User: The target is bacterial guanosine-3',5'-bis(diphosphate) 3'-pyrophosphohydrolase.

Target sequence: MSTLERAIVVAARAHEGQYDKGGSAYILHPLRVMMRVCTPEQRIVAVLHDVLEDTPLTVADLAREGFPLKILAALLSLSRRDGESYEAFVVRLGDDPLAREVKLADLADNSDLTRIPSPGPADLARLSRYQQASAYLQALA

Starting nanobody: QVQLVETGGGLVQPGGSLRLSCTASGFTGPIKYATWYRQAPGKQRELVAVIDEYNEGKNYTDSVRGRFTISRDNTKNMVYLQMNSLKPEDTAVYYCNVGRSASWGQGTQVTVSS

Modelled complex:
Amino acid sequence: MSTLERAIVVAARAHEGQYDKGGSAYILHPLRVMMRVCTPEQRIVAVLHDVLEDTPLTVADLAREGFPLKILAALLSLSRRDGESYEAFVVRLGDDPLAREVKLADLADNSDLTRIPSPGPADLARLSRYQQASAYLQALA
Amino acid sequence: QVQLVETGGGLVQPGGSLRLSCTASGFTGPIKYATWYRQAPGKQRELVAVIDEYNEGKNYTDSVRGRFTISRDNTKNMVYLQMNSLKPEDTAVYYCNVGRSASWGQGTQVTVSS
């Protein structure tokens, strides 16, 4: 049986040795996203949301940890597929209510300029893209 | 690029069985995991089952657990879904996928109706 604590352990081990653009341990991002959401299922998905994208673990590895298919489906929805455009990715994940709520929290964390030293034009363009994605996902509620 | 072909769908009565097959080609290296999805009319595509690289770790959505069995043959790059005790709510187009492929096949229609 999977728990939030087990999800945190899995995420922390999977992201060990990874860093964000500001040089902080990468695990802090999933933890902040987890704290932005409310339900136990949302928190499990949030803390794991980059595991499939950024680590060698697969959905089958998470199935062996005992996470139910509802959680695994949301995580697959949150993982960009090979060759998928960002827009197509956002549209696809929006069809899963659990993935949608977690992605909104993820976008909120990624849009926090306080963690981006000296943001330039590329950072602002990325923020504009995040605002568009958030507006799209909010409209689906 | 990955190519997926689903077969084995059809019309069946409630309580019947079907076996879906999926042929995967156009990739390199081992298939780390495979999935089956389904999409009923007017609904979103949903994950139904997942299987690991070694044909040992399997998981299913609750509505099909105990009735459906996912399996694979790595020597033929085939993925299967054995569907027993079919119900009208299982009516959908079924799609397989392998790993993180963004490619989809045309799917195979399963219709459960008297």

All structures and binding outcomes here are predicted rather than measured.

The first design puts arginine in place of nanobody Tyr33, serine in place of Thr35 and leucine in place of Arg100. Tyr33 rests against target Thr58, Val59 and Leu76; Thr35 has no steady contact; Arg100 bonds to target Glu53, Arg80 and Asp82. These mutations would impair recognition. True?

Model: True, predicted recognition is severely impaired, and no reliable pose emerges. Losing aromatic packing and a salt bridge together may be responsible.

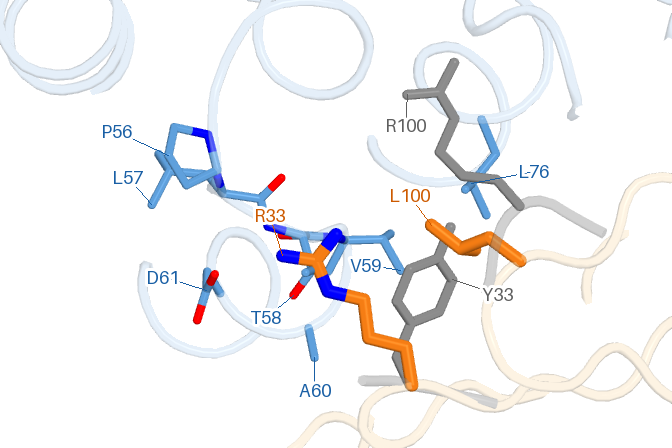
Arg33 and Leu100 are overlaid on the earlier pose near target Thr58 and Val59, with old side chains gray, new ones orange and target residues blue. Each close-up shows one of several predicted models, with close polar atoms joined by dashes; the text goes by what most predictions agree on, which may be fewer bonds.

User: Lys32 grazes target Thr58, and Val50 grazes target Val59, Ala63 and Leu69. With glycine in place of Lys32 and tyrosine in place of Val50, do we lose affinity?

Model: Yes, predicted affinity falls sharply. The placement is uncertain, but tyrosine may be too bulky for the space valine occupies.

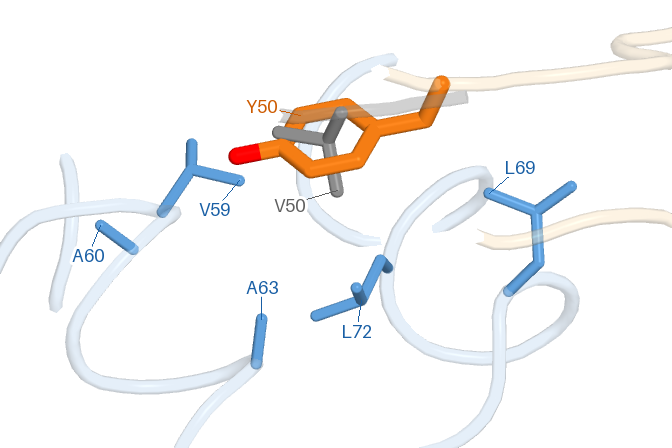
Tyrosine replaces Val50 near target Val59, Ala63 and Leu69.

User: Ile51 brushes target Ala60, while Asn59 meets target Ala63, Leu69 and the Phe67 backbone. In which direction do leucine in place of Thr35, aspartate in place of Ile51 and arginine in place of Asn59 push binding?

Model: Steeply downward in the prediction, with no settled pose. Position 51 usually faces a nanobody's core, so a charge there could disturb the fold.

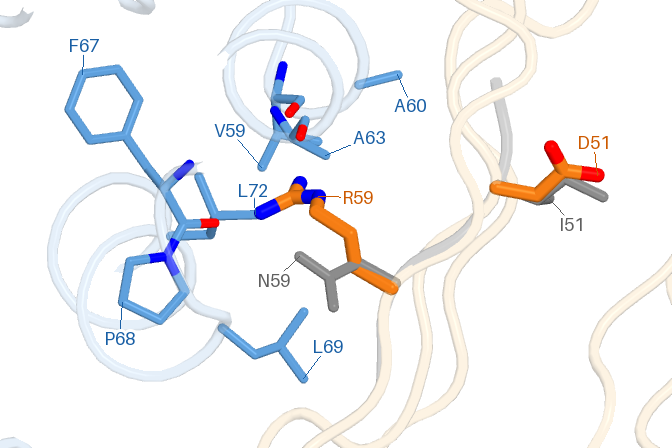
Arg59 and Asp51 are overlaid on the earlier pose near target Ala60, Ala63 and Leu69.

User: Take arginine in place of Lys32 and lysine in place of Gly99, which lightly touch target Thr58 and Arg81 respectively. Which binds more strongly, this or the working design?

Model: The working design, still the starting sequence, is predicted far stronger. The variant cannot be placed reliably; Lys99 might crowd its loop or repel target Arg81.

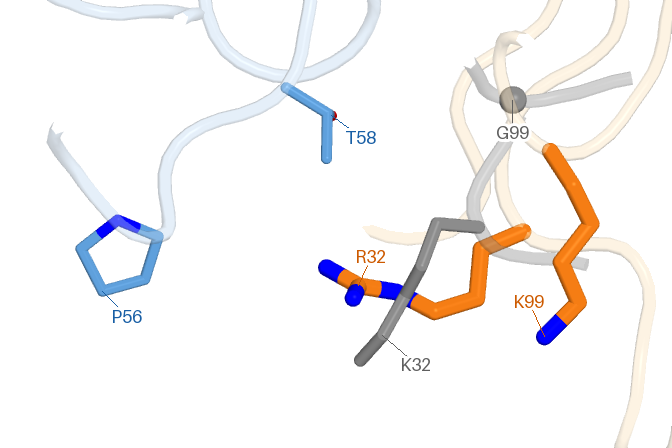
Lys99 and Arg32 are overlaid on the earlier pose, with target Pro56 and Thr58.

User: Tyr33, Val50 and Ile51 face the patch around target Val59 and Ala60. Describe binding with alanine, glycine and glutamate in their respective places.

Model: It is modelled as much weaker, without a dependable pose. Stripping away nonpolar surface while adding a possibly buried charge is a plausible cause.

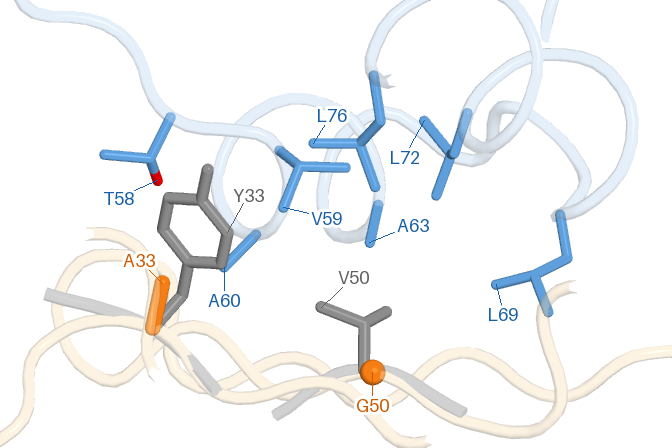
Ala33 and Gly50 are overlaid on the earlier pose near target Thr58, Val59 and Leu69.

User: Asp52 forms a salt bridge with target Arg64. Phenylalanine in place of Asp52, with asparagine in place of the noncontacting Thr35, would impair recognition. True?

Model: True, computed recognition suffers greatly, and no clear pose forms. A large ring may fit poorly beside target Arg64, though Asn35 could also contribute.

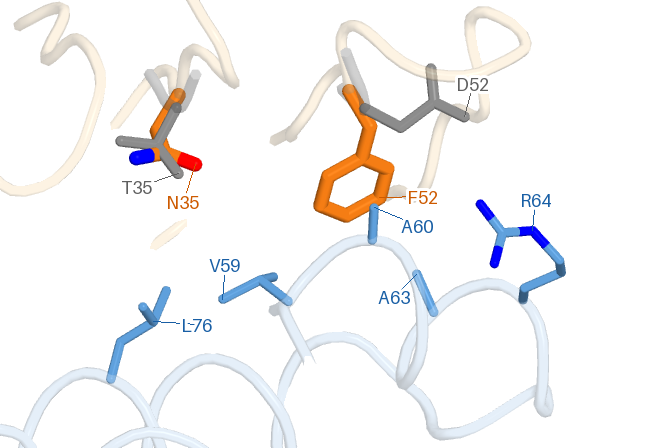
The mutations to Phe52 and Asn35 appear with target Val59, Ala60 and Arg64.

User: With arginine in place of Lys32, tyrosine in place of Thr35 and asparagine in place of Asp52, the partner of target Arg64, do we lose affinity?

Model: Yes, expected affinity drops heavily, with no trustworthy pose to explain why. Every design altering Thr35 so far fares badly, hinting at a structural role, but none alters it alone.

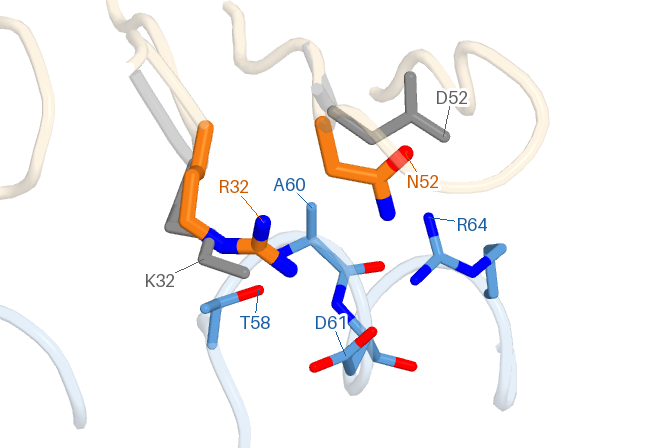
Asn52 and Arg32 are overlaid on the earlier pose near target Thr58 and Arg64.

User: Tyr54 and Asn55 lack steady contacts; Asn59 touches target Ala63, Phe67 and Leu69. In which direction do lysine in place of Tyr54, aspartate in place of Asn55 and tyrosine in place of Asn59 push binding?

Model: Upward, by prediction, so this becomes the working design. Tyr59 lies against target Ala60, Ala63 and Arg64, and nanobody Thr61 reaches target Leu69. Nanobody Tyr37, Gln44 and Leu47 lose their respective contacts with target Arg81, Asp95 and Leu76. Since Lys54 and Asp55 make no steady contact, the likeliest explanation is the broad ring covering the helix's small alanines, though its effect is not isolated.

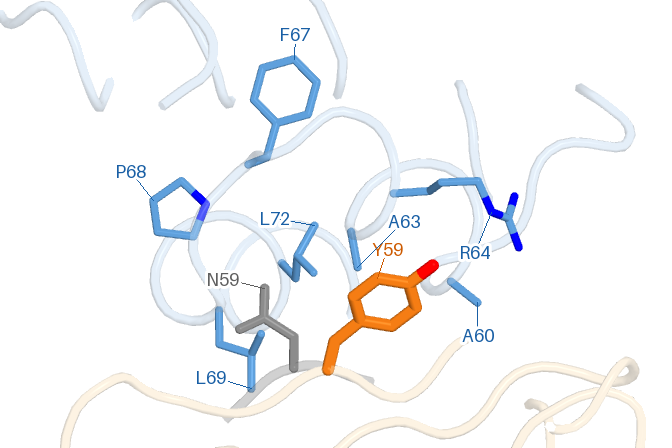
Tyrosine replaces Asn59 beside target Ala60, Ala63 and Arg64.

User: Take phenylalanine in place of the nanobody's noncontacting Glu53, asparagine in place of Tyr59 on that helix, and lysine in place of Arg100, which bonds to target Leu52, Glu53, Arg80 and Asp82. How does this rank against the working design?

Model: The working design is predicted to bind far more strongly. The variant has no convincing pose; losing the tyrosine's packing may be part of the reason.

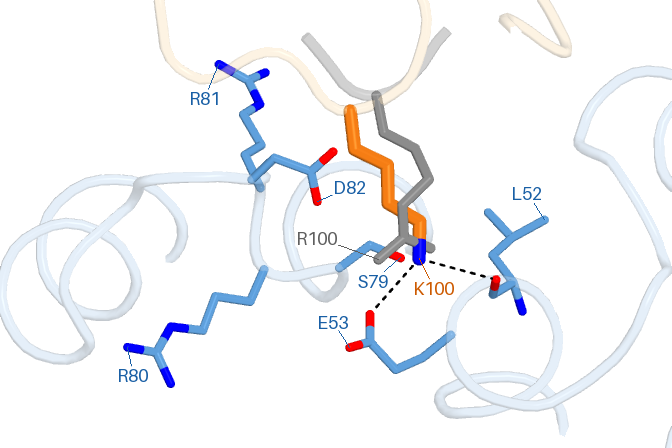
Lysine replaces Arg100 near target Glu53, Arg80 and Asp82.

User: Describe binding with only asparagine in place of Tyr59 and lysine in place of Arg100, starting from those same contacts.

Model: It is modelled as weaker than the working design. Asn59 resumes its original contacts, as do nanobody Tyr37 and Gln44. Lys100 holds target Glu53 and Asp82 but loses the Leu52 and Arg80 backbones. Either mutation could account for the drop, and the milder loss suggests that Phe53 harms the previous design.

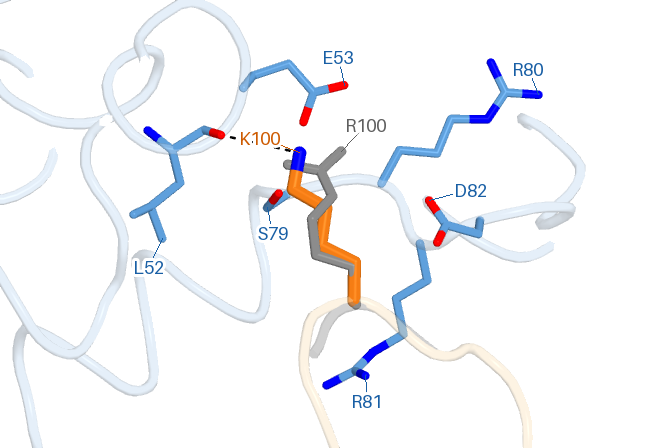
Lysine in place of Arg100 is shown with target Leu52, Glu53 and Asp82.

User: Tyr33 now touches target Val59, and Asp52 meets target Ala60 and Arg64. Histidine in place of Tyr33 and serine in place of Asp52 would impair recognition. True?

Model: True, predicted recognition is far poorer and the pose unresolved. The smaller, more polar histidine may cover target Val59 less well.

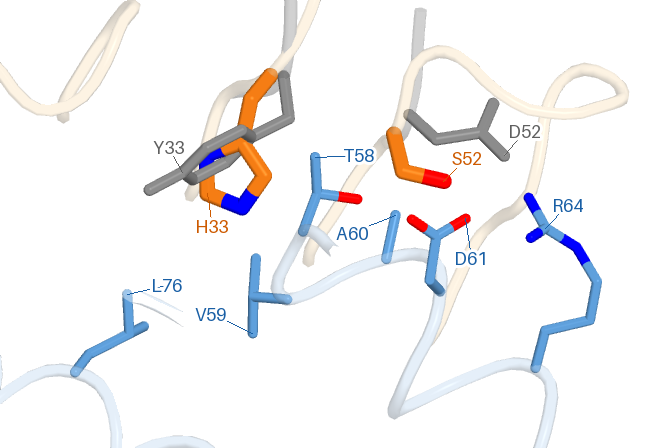
His33 and Ser52 are overlaid on the earlier pose near target Val59 and Arg64.

User: Asp52 and Arg100 form salt bridges with target Arg64 and Glu53 respectively. With serine in place of Asp52 and lysine in place of Arg100, do we lose affinity?

Model: No, predicted affinity rises greatly, and both mutations join the working design. Ser52 only skims target Ala60 and Arg64, while Lys100 keeps just the backbone hydrogen bond to target Asp82. Nanobody Lys32 settles against target Thr58, and Tyr37 regains target Arg81 as Ala102 leaves it. Nanobody Lys54 comes near the like-charged target Arg64.

With both salt bridges gone, the contacts do not readily explain the gain; smaller side chains may let the nanobody seat better. Serine's presence here also points to His33 as the previous design's likely problem.

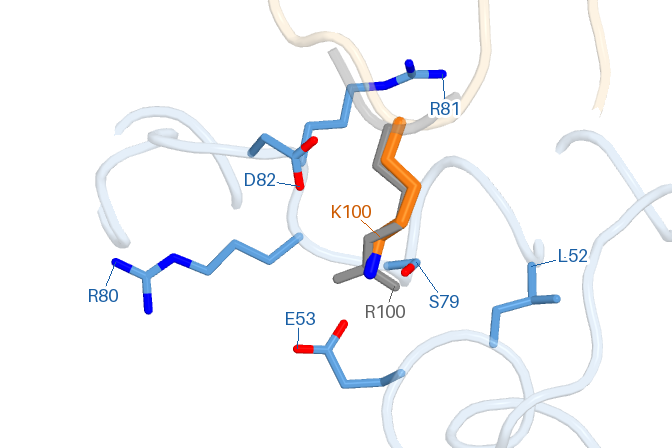
Lysine replaces Arg100 beside target Arg80, Arg81 and Asp82.

User: Tyr59 rests on target Ala63 and Arg64, and Lys100 bonds to target Asp82. In which direction do asparagine in place of Tyr59 and leucine in place of Lys100 push binding?

Model: Far downward, as computed, leaving no reliable pose. The ring's packing is removed, and leucine may suit the polar target loop poorly.

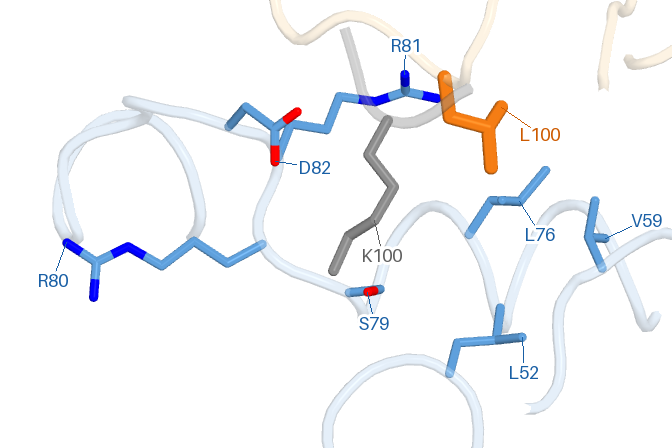
Leucine in place of Lys100 is overlaid on the earlier pose near target Arg80 and Asp82.

User: Neither Gly29 nor Glu53 of the nanobody steadily touches the target. Rank serine in place of Gly29 plus leucine in place of Glu53 against the working design.

Model: The variant is predicted stronger and becomes the working design. Neither new residue makes a steady contact, so the interface offers no direct explanation; an effect on loop shape is possible.

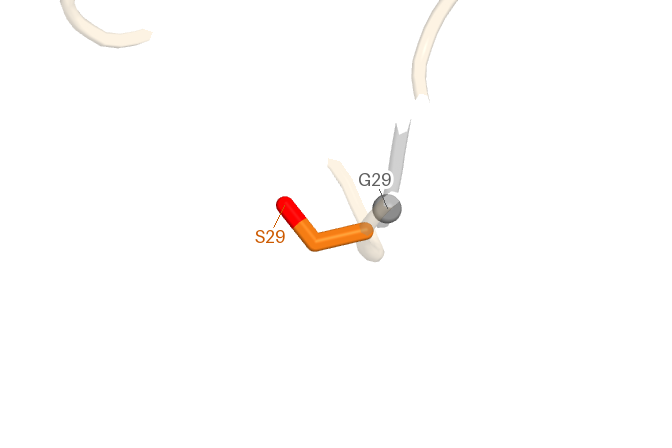
Serine replaces Gly29, with no target residue close enough to draw.

User: Tyr33 lies against target Thr58 and Val59, and Tyr59 against target Ala63 and Arg64. Describe binding with arginine in place of Tyr33 and leucine in place of Tyr59.

Model: It is modelled as much weaker, and the pose changes. Arg33 touches target Val91 and pairs with Asp95, while Leu59 meets target Glu87, Val90, Gln132 and Tyr136. The move suggests that one or both tyrosines anchor the original site.

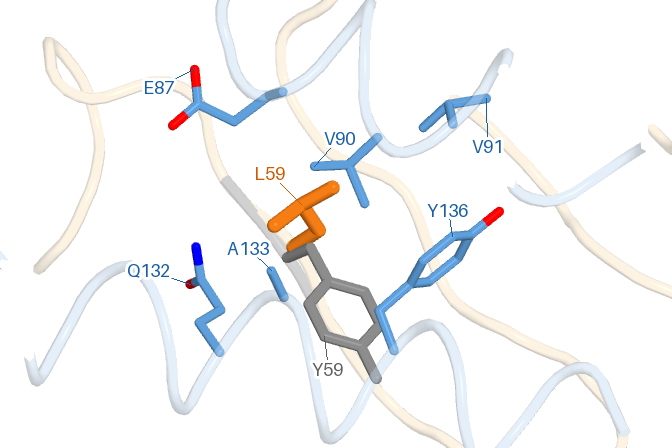
Leucine replaces Tyr59 near target Glu87, Val90 and Tyr136, with the old binder overlaid on the new pose.

User: Ser52 grazes target Ala60, Asp55 now forms a salt bridge with target Arg64, and Lys100 bonds to target Asp82. Leucine, glycine and glutamine in their respective places would impair recognition. True?

Model: True, expected recognition is much worse, with no settled pose. Added bulk at 52 or lost charge at 55 or 100 could each contribute.

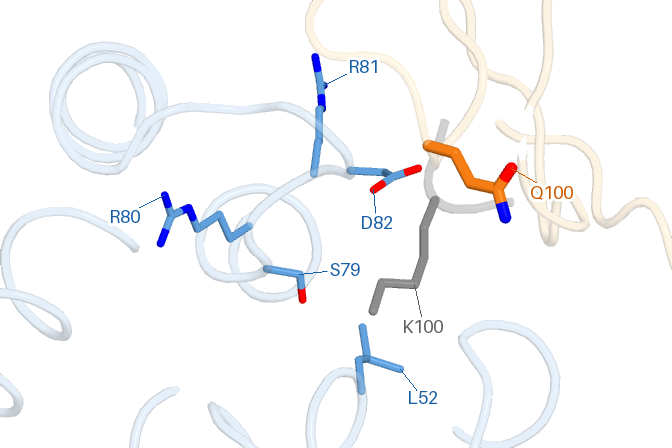
Glutamine replaces Lys100 near target Arg80, Arg81 and Asp82.

User: With phenylalanine in place of Tyr33, beside target Thr58 and Val59, and leucine in place of Tyr59, beside target Ala63 and Arg64, do we lose affinity?

Model: Yes, predicted affinity falls steeply, and the placement is uncertain. Hydrophobicity alone seems insufficient: the hydroxyl at 33, the ring at 59 or both may matter.

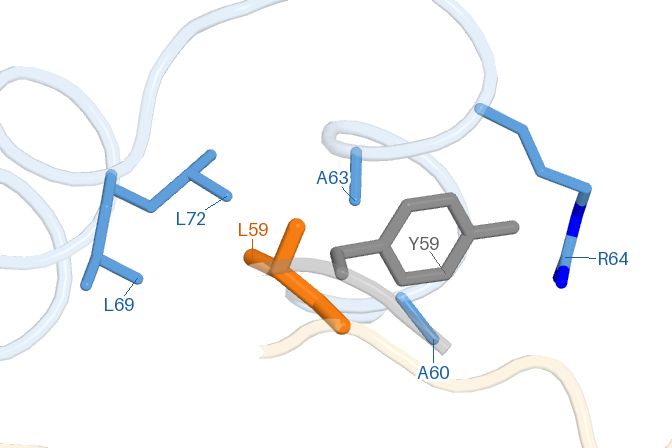
Leucine replaces Tyr59 near target Ala60, Ala63 and Arg64.

User: Which design is best overall, and what does this target want?

Model: The best carries Ser29, Ser52, Leu53, Lys54, Asp55, Tyr59 and Lys100, and is predicted to bind far better than the start, with a confidently modelled interface.

Final sequence: QVQLVETGGGLVQPGGSLRLSCTASGFTSPIKYATWYRQAPGKQRELVAVISLKDEGKYYTDSVRGRFTISRDNTKNMVYLQMNSLKPEDTAVYYCNVGKSASWGQGTQVTVSS

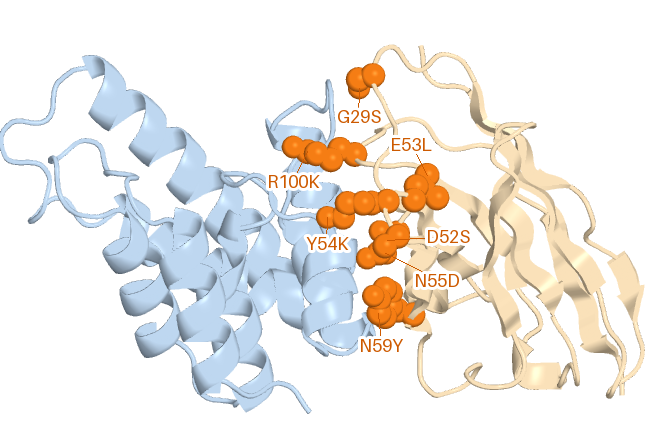
The final complex shows the target in pale blue and the nanobody in pale orange, with mutated side chains as orange spheres.

The predictions favor tyrosines at nanobody positions 33 and 59, covering target Thr58, Val59, Ala63 and Arg64, with Lys32 alongside. Nanobody Leu47, Val50 and Thr61 supply compact packing around target Leu69, and the acidic Asp55 pairs with target Arg64. The target loop at Arg81 and Asp82 takes hydrogen bonds from nanobody Tyr37 and the backbones of Lys100 and Ser101. A small serine at 52 is favored together with lysine at 100.

The predictions disfavor designs that replace either tyrosine or Thr35, add bulk at 50, 52 or 99, put an acid at 51, or remove the positive charge at 100. These mutations all come in combinations, so each individual caution remains an inference.